Nanobody mutations at a sheet-and-loop site on a FlgD Ig-like domain

A binder at this site faces a surface where nonpolar side chains and prolines lie among charged residues and exposed loop backbone. Covering the nonpolar parts is generally favorable, but any polar group buried with them needs a partner to replace the water it loses. The target is a FlgD Ig-like domain-containing protein from Streptomyces, and the binder is a nanobody (VHH). All structures and effects on binding described here are computed, not measured.

Target sequence: MALDTRNDYEPDEKPSFRMRATNTSSTHCKADFGPKAAVLTIQNDSAEVVWSSKDCPRPGQDLVLNVPAKSAISHTVEWDRTRSEPKCATPPAGRVPAGTYLVELRFPGEPVKPQSFVLKKG

Starting nanobody: QVQLQESGGGLVQAGGSLRLSCAASGSISSAAKVGWYRQAPGKQRELLASIFTYDFPIYADSVKDRFTISRDNAKNTVYLQINSLKPEDTAVYYCNSIYRTEDRIREDYWGQGTQVTVSS

In silico complex, binder last:
């Protein structure tokens, strides 16, 4: 499992995070890209969490896909630059400030290398 | 309660190198971030390098070609290799660790610092 994003984003762009699941085995397997199974977490350069896919997922966003033998699939999540809080609590209003951010993916079975990206000033 | 101890500072000629160590009493592998900072007299403390989970490093632009952060989990220690030293690198160097609970509560810890002095 791997995580991709661009190095930087302009103020009018939504950051996007591509999750890639690779099946190296000779049998098909399943990958759950749902927001609580493949958990994305964004932190600022002070290690403060600003957003997580598990905080307030919409109902019906479960996404279990088959990964054919010796193949790969991907799923991309866009982020609108707003904060989230656990259990759908009301977050601070407005978009997060420009700066350097780290996105992490927690996925069952193996660690995934995080990625950094820059939100440019407007 | 985590305690951090820096070491490896000292006097070095310009162009030289040092390896700074930050030994921790708590597990360094579970920290959300470990950072190296420096502070020269009369100046504000500045962040130089951070190492996040999975040994993911981020560097300040001013040092990214000369400094390297690394972690040794078996020794519970984070290192800062500082190369091509200049007199303006003279400062007290501090390490900082940040832990995060499942509730997203941050716990910050700082070492006492180690002096680096670069002579011309």
């Amino acid at each position: 499992m791997a995580l991709d994003t661009r190095n930087d984003y302009e103020p009018d762009e939504k950051p996007s995070f591509r999750m890639r699941a690779t099946n190296t085995s000779s049998t098909h397997c399943k990958a759950d890209f749902g927001p609580k199974a493949a958990v994305l977490t964004i932190q600022n350069d002070s290690a403060e969490v600003v957003w997580s896919s598990k905080d307030c997922p919409r109902p019906g966003q479960d996404l279990v896909l088959n990964v054919p033998a010796k193949s790969a699939i991907s799923h991309t999540v866009e982020w609108d630059r707003t904060r989230s809080e656990p259990k759908c609590a009301t977050p601070p209003a407005g978009r997060v400030p420009a700066g350097t951010y780290l996105v992490e993916l927690r996925f069952p079975g193996e660690p995934v290398k995080p990625q950094s990206f820059v939100l440019k000033k407007g | 309660q985590v305690q951090l101890q820096e070491s490896g500072g000292g006097l070095v000629q310009a162009g030289g190198s040092l390896r700074l160590s930050c030994a921790a009493s708590g597990s360094i592998s579970s920290a959300a971030k470990v950072g190296w900072y420096r502070q020269a007299p009369g100046k504000q403390r500045e962040l130089l390098a951070s190492i996040f989970t999975y040994d993911f490093p981020i560097y300040a632009d001013s040092v990214k070609d000369r400094f390297t952060i690394s972690r040794d989990n078996a020794k519970n220690t984070v290192y800062l290799q500082i190369n091509s030293l200049k007199p303006e690198d003279t400062a007290v160097y501090y390490c900082n660790s940040i832990y995060r609970t499942e509730d997203r509560i941050r716990e910050d810890y700082w070492g006492q610092g180690t002096q680096v002095t670069v002579s011309s």

Numbering runs sequentially along each chain and follows no antibody scheme. Every mutation is in the nanobody, and each variant is compared with its parent, the best design up to that point.

Asp103Glu lengthens an acidic CDR3 side chain that has no stable contact with the target. Predicted binding is essentially unchanged, and the starting design remains the parent. The glutamate also finds no lasting partner in this model, which probably explains why the extra methylene makes little difference.

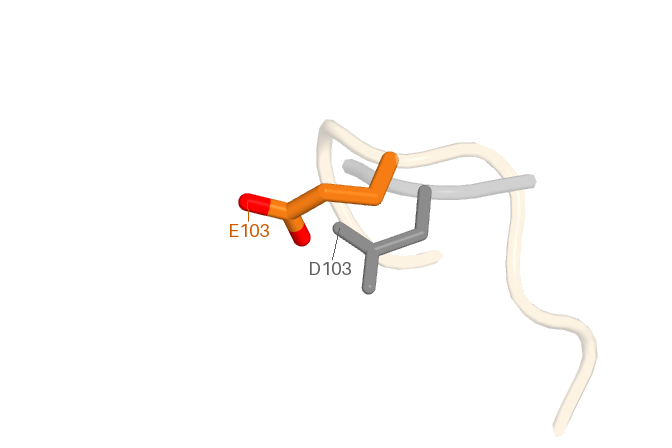
Asp103Glu, with the old side chain in gray and the new one in orange; target residues, blue in the close-ups, are too distant to be drawn here. Throughout, dashed lines are the polar contacts of just the one model drawn; some don't hold up in repeat predictions, and the text doesn't count them.

Ala32Ile puts a larger, branched side chain in CDR1, where the alanine just grazes target Ala47. The result is a large predicted loss. The variant cannot be placed reliably on the target, so its contacts are unknown, but there may be too little room for isoleucine so close to the target loop.

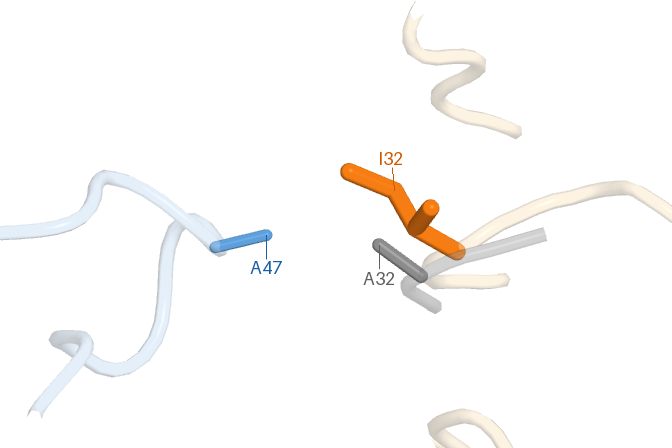
Ala32Ile beside target Ala47.

In CDR2, Thr53Lys replaces a threonine that hydrogen bonds to target Glu104. This gives a predicted loss. Although lysine could in principle pair with the glutamate, it settles on no target residue. The short threonine seems to hold its hydroxyl at a suitable distance, and an opposite charge on a long, flexible chain does not make up for that geometry.

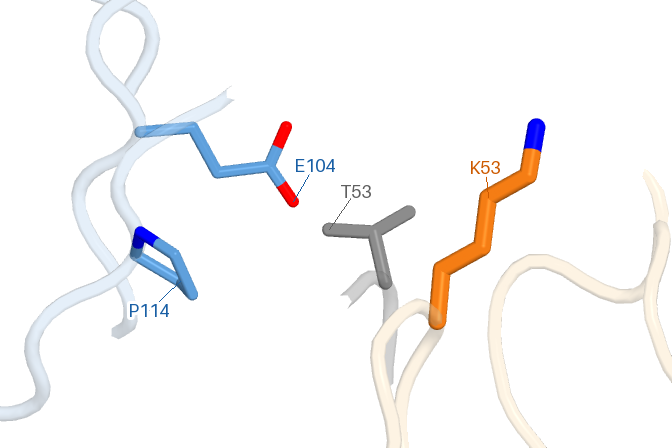
Thr53Lys with target Glu104 and Pro114.

Phe56Ile removes a CDR2 ring that lies across target Leu102 and the stretch from Lys113 to Ser116. A predicted gain follows, and the variant becomes the parent. Isoleucine keeps the contacts with target Leu102, Lys113 and Pro114 and gives up Gln115 and Ser116. Elsewhere, binder Arg106 loses its salt bridge to target Glu48. These losses do not explain an improvement, though a compact aliphatic group may fit the leucine and proline surface better than a flat ring.

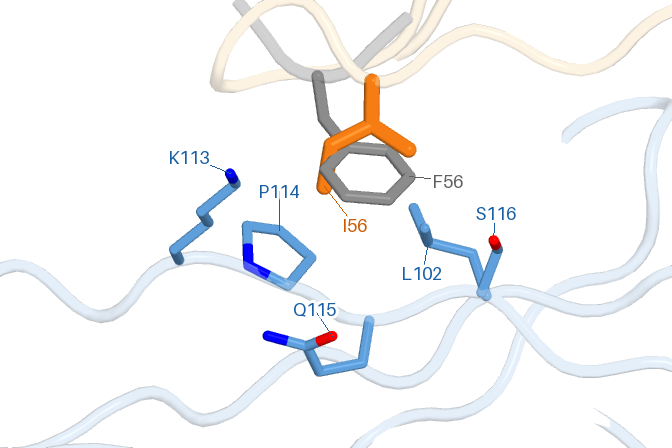
Phe56Ile with target Leu102 and Lys113 through Ser116.

Ser50Asp + Arg100Lys changes CDR2 and CDR3 together. In the parent, Ser50 lightly contacts target Asp45, while Arg100 hydrogen bonds to target Gln43 and the Ala47 backbone and rests against Val49. The predicted loss is large, and no dependable bound model emerges. The new aspartate may be repelled by target Asp45, and lysine lacks the planar spread of donors that arginine offers. Either mutation could be responsible.

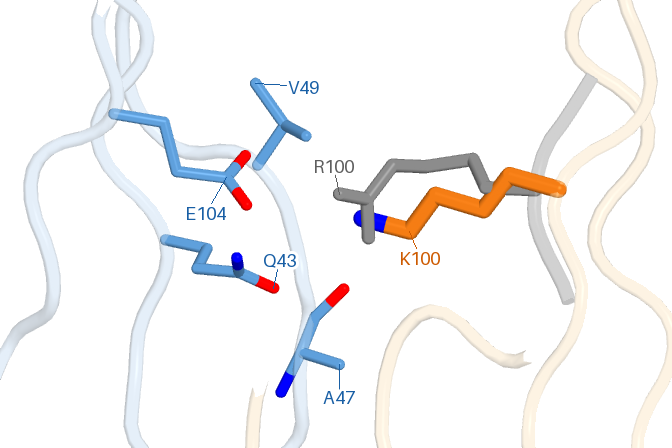
Arg100Lys, with the variant laid onto the parent's pose, near target Gln43, Ala47, Val49 and Glu104.

Glu102Leu takes the charge off a CDR3 residue that forms a salt bridge with the target's Arg106. The prediction is about level, so the parent is kept. Leucine only brushes target Lys54 and Arg106. The salt bridge apparently contributes little on balance, as is common for ion pairs that compete with water.

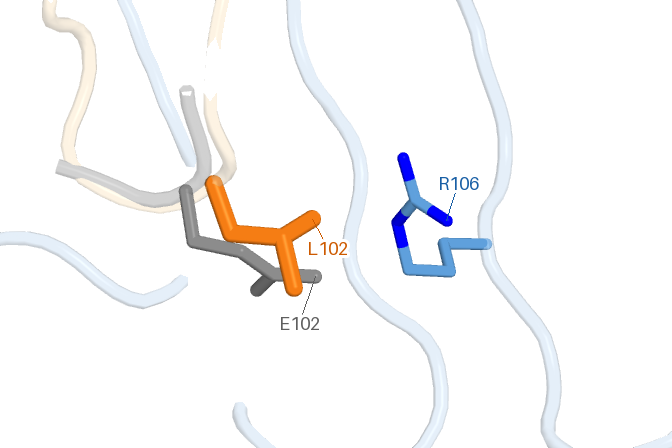
Glu102Leu next to target Arg106.

Lys33Gln + Arg104Ile removes two positive charges. Lys33 in CDR1 hydrogen bonds to the backbone of target Asp45 and lies against Ser46 and Ala47. Arg104 in CDR3 pairs with target Asp55 and leans on Val49 and Pro86. Together the mutations cause a large predicted loss. Gln33 keeps the lysine's contacts and adds a hydrogen bond to the target Ala47 backbone, whereas Ile104 has no lasting contact.

The rest of CDR3 adjusts too: binder Asp103 gains contacts with target Val49 and Lys54, binder Arg100 approaches the like charge of target Arg106, and the binder's own Arg106 loses its hydrogen bond to target Ser46. Removing Arg104 looks the likelier cause, although neither mutation is tested alone.

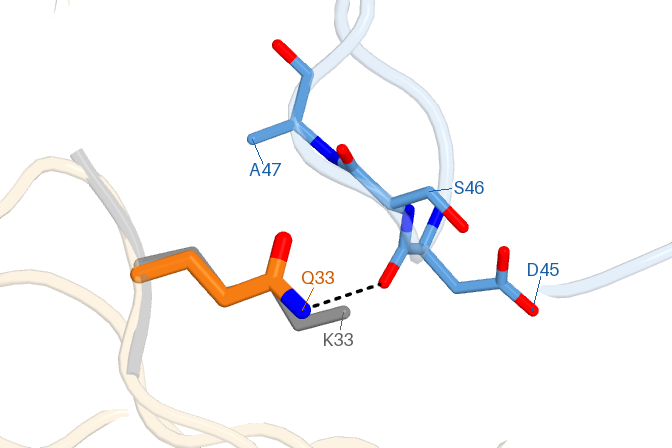
Lys33Gln with target Asp45, Ser46 and Ala47.

Ile58Ser puts a small polar residue in place of a CDR2 isoleucine that sits against target Thr100. It brings a large predicted loss, with no trustworthy placement of the nanobody. Serine probably cannot supply the nonpolar bulk that covers the threonine, and the isoleucine may also help support CDR2.

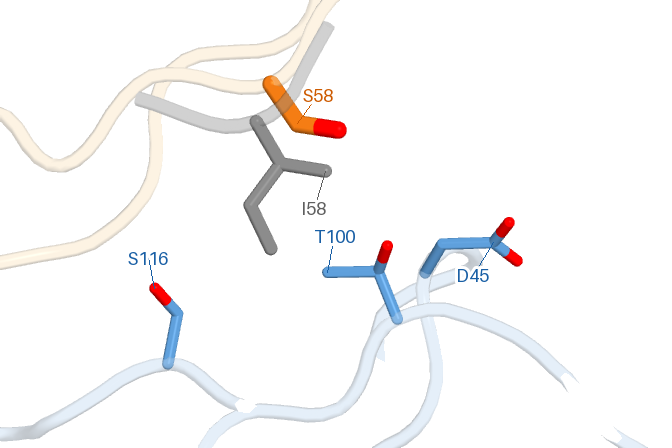
Ile58Ser with target Asp45, Thr100 and Ser116.

Phe52Leu + Arg100Leu replaces both the CDR2 ring that touches target Gln43, Asp45, Ala47 and Leu102 and the arginine that hydrogen bonds to Gln43 and Ala47. This variant shows a large predicted loss, and its bound arrangement is uncertain. Leucine offers neither a broad aromatic face nor side-chain hydrogen bonds, so both mutations may weaken the hold on the same part of the target.

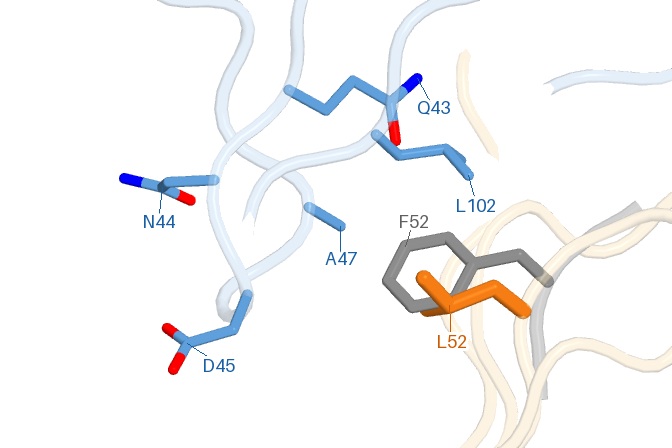
Phe52Leu among target Gln43, Asn44, Asp45, Ala47 and Leu102.

Arg106Lys exchanges basic residues in the binder's CDR3, where the arginine hydrogen bonds to the backbone of target Ser46. Neither a gain nor a loss is predicted, and the parent stays. Lysine makes the same bond, which suggests that either residue can serve here.

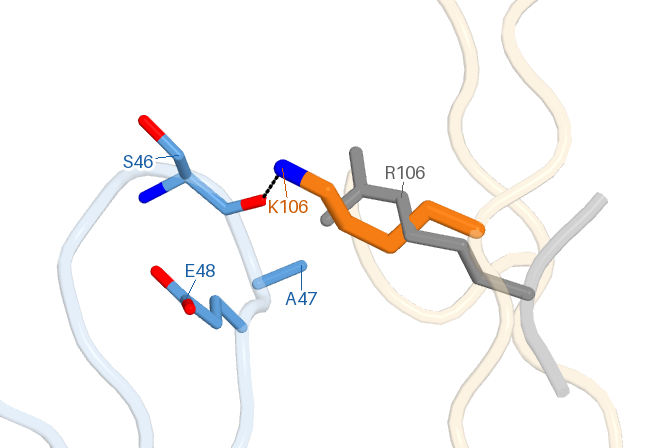
Arg106Lys beside target Ser46, Ala47 and Glu48.

Asp103Glu is now made in the parent carrying Phe56Ile, where the aspartate still lacks a stable target contact. This time there is a predicted gain, and the mutation is carried forward. Glu103 touches and hydrogen bonds to target Thr41 and forms a salt bridge with Lys54. These contacts appear to outweigh its closeness to the like charge of target Asp55 and the loss of packing between binder Arg100 and target Val49. Extra reach seems useful only when the side chain finds partners, and the contacts do not explain why it finds them in this parent and not in the starting design.

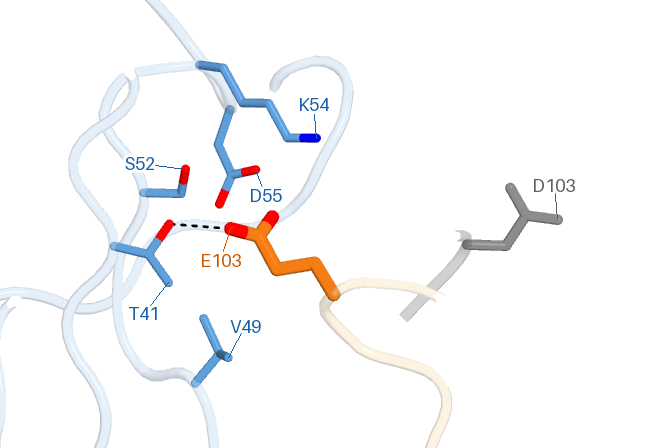
Asp103Glu, with the old binder laid onto the new pose, near target Thr41, Val49, Ser52, Lys54 and Asp55.

Arg100Asn puts a short, neutral amide where arginine links target Gln43 and the Ala47 backbone. The outcome is a large predicted loss. Asparagine keeps the bond to Ala47 but not the one to Gln43, and target Asp45 loses both its packing with binder framework residue Leu47 and its backbone hydrogen bond with binder Ser50. By spanning two partners, arginine may help seat the whole target loop against the nanobody.

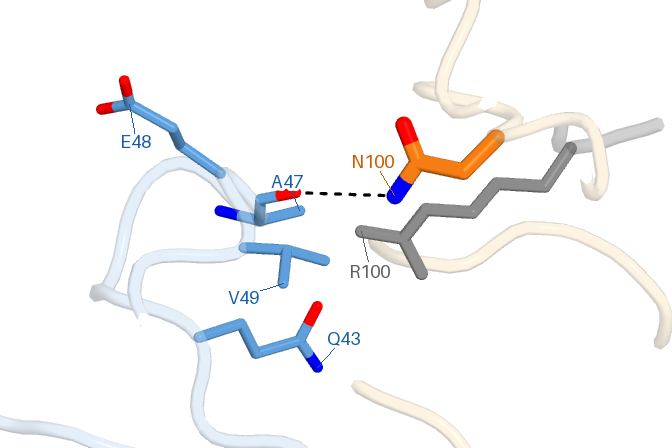
Arg100Asn with target Gln43, Ala47, Glu48 and Val49.

Phe52Tyr adds a hydroxyl to the ring lying among target Gln43, Asp45, Ala47 and Leu102. This small addition produces a large predicted loss. Tyrosine still touches Gln43 and Leu102 and gains a hydrogen bond to the Asp45 backbone, but its packing against Asp45 and Ala47 is gone. Binder Lys33 and Leu47 lose their packing against the same loop. The hydroxyl probably displaces the loop, costing more than the new bond returns.

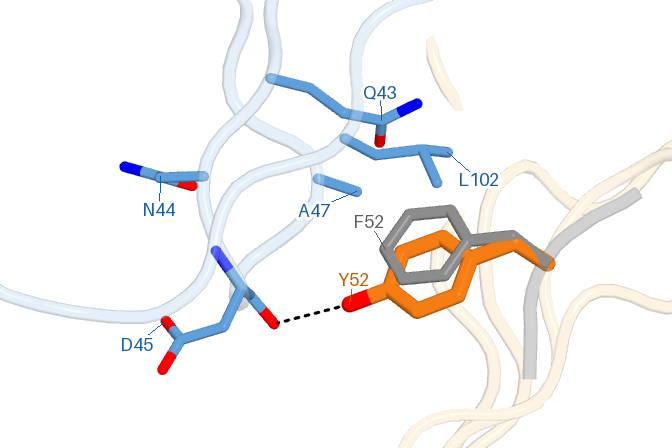
Phe52Tyr with target Gln43, Asn44, Asp45, Ala47 and Leu102.

Arg100Leu, made on its own, substitutes a nonpolar side chain for the donor to target Gln43 and Ala47. A large loss is predicted. Leucine makes no stable target contact, and binder Phe52 no longer touches target Gln43. Taken with the asparagine variant, this suggests that the position needs both length and hydrogen bond donors.

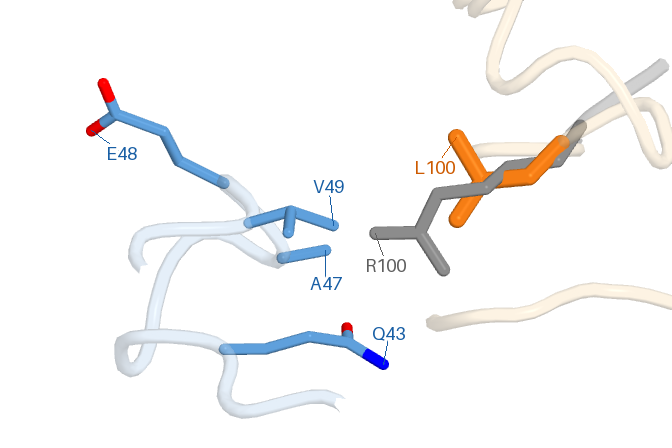
Arg100Leu with target Gln43, Ala47, Glu48 and Val49.

Tyr54Gln + Ile98Phe removes a ring from CDR2 and adds one to CDR3. The parent's Tyr54 covers target Val112, Lys113 and Pro114, and its Ile98 is in glancing contact with target Ser46 and Ala47. The pair gives a large predicted loss and no reliable model of the complex. Glutamine may cover the proline stretch poorly, or phenylalanine may crowd the target loop, but the effects cannot be separated.

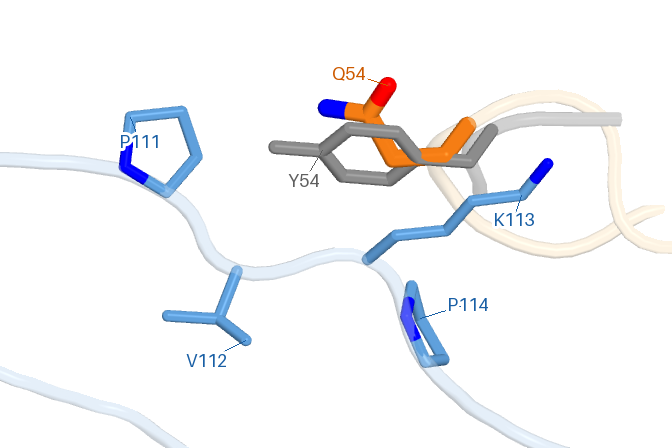
Tyr54Gln beside target Pro111, Val112, Lys113 and Pro114.

Tyr54Trp + Glu103Tyr enlarges the ring over target Val112 to Pro114 and replaces the glutamate that engages target Thr41 and Lys54 close to Asp55. The variant yields a predicted gain, and both mutations are kept. Trp54 extends the packing to target Pro111. Tyr103 gives up the Thr41 contacts and the salt bridge, but lies against target Ser52 and Lys54 and hydrogen bonds to Asp55. Wider coverage of the prolines could help, as could trading a charge repulsion for a hydrogen bond, and neither mutation can be credited alone.

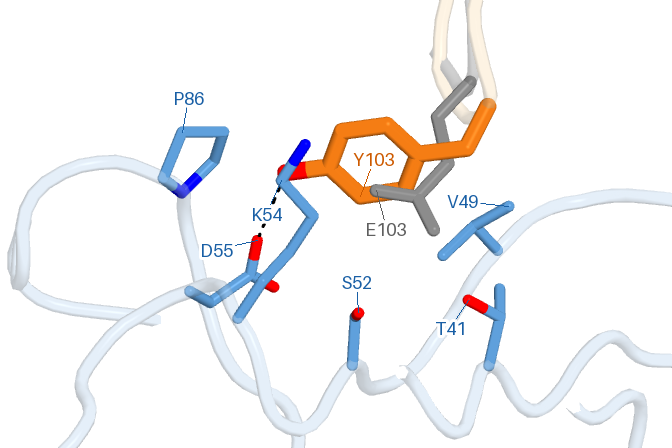
Glu103Tyr with target Thr41, Val49, Ser52, Lys54, Asp55 and Pro86.

The best design overall is Tyr54Trp + Phe56Ile + Asp103Tyr relative to the starting nanobody. It shows a large predicted gain over that design, and its interface is modelled with confidence.

Final nanobody: QVQLQESGGGLVQAGGSLRLSCAASGSISSAAKVGWYRQAPGKQRELLASIFTWDIPIYADSVKDRFTISRDNAKNTVYLQINSLKPEDTAVYYCNSIYRTEYRIREDYWGQGTQVTVSS

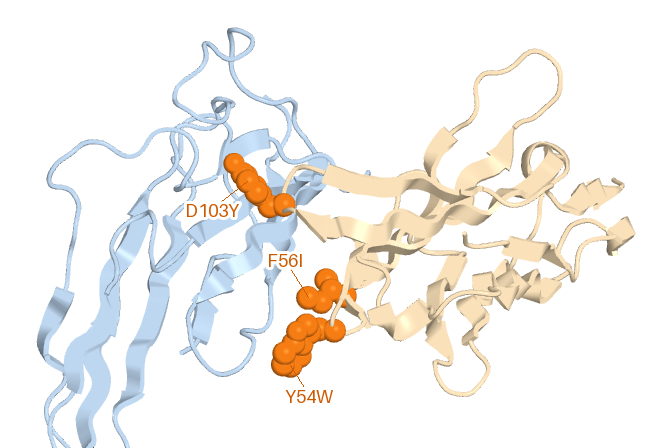
The whole final complex, with the target in pale blue, the binder in pale orange and the side chains that differ from the start as orange spheres.

The predictions favor a binder that fits closely around the target segment from Gln43 to Ala47. They prefer phenylalanine at binder position 52 and arginine at 100, supported by Lys33, Leu47, Ser50 and either arginine or lysine at 106. Across target Thr100, Leu102 and Pro111 to Pro114, they favor nonpolar cover from CDR2, with isoleucine at 56 and 58 and probably a large aromatic at 54, while binder Thr53 is preferred to lysine near target Glu104. Around target Lys54 and Asp55, the best model uses binder Tyr103 and Arg104, each combining packing with a polar bond, though the evidence for both comes from paired mutations.

Binder position 102 tolerates leucine in place of glutamate. The changes to avoid, by these predictions, are added bulk at 32, a ring hydroxyl at 52, lysine at 53, a small polar residue at 58 and a shorter or nonpolar side chain at 100.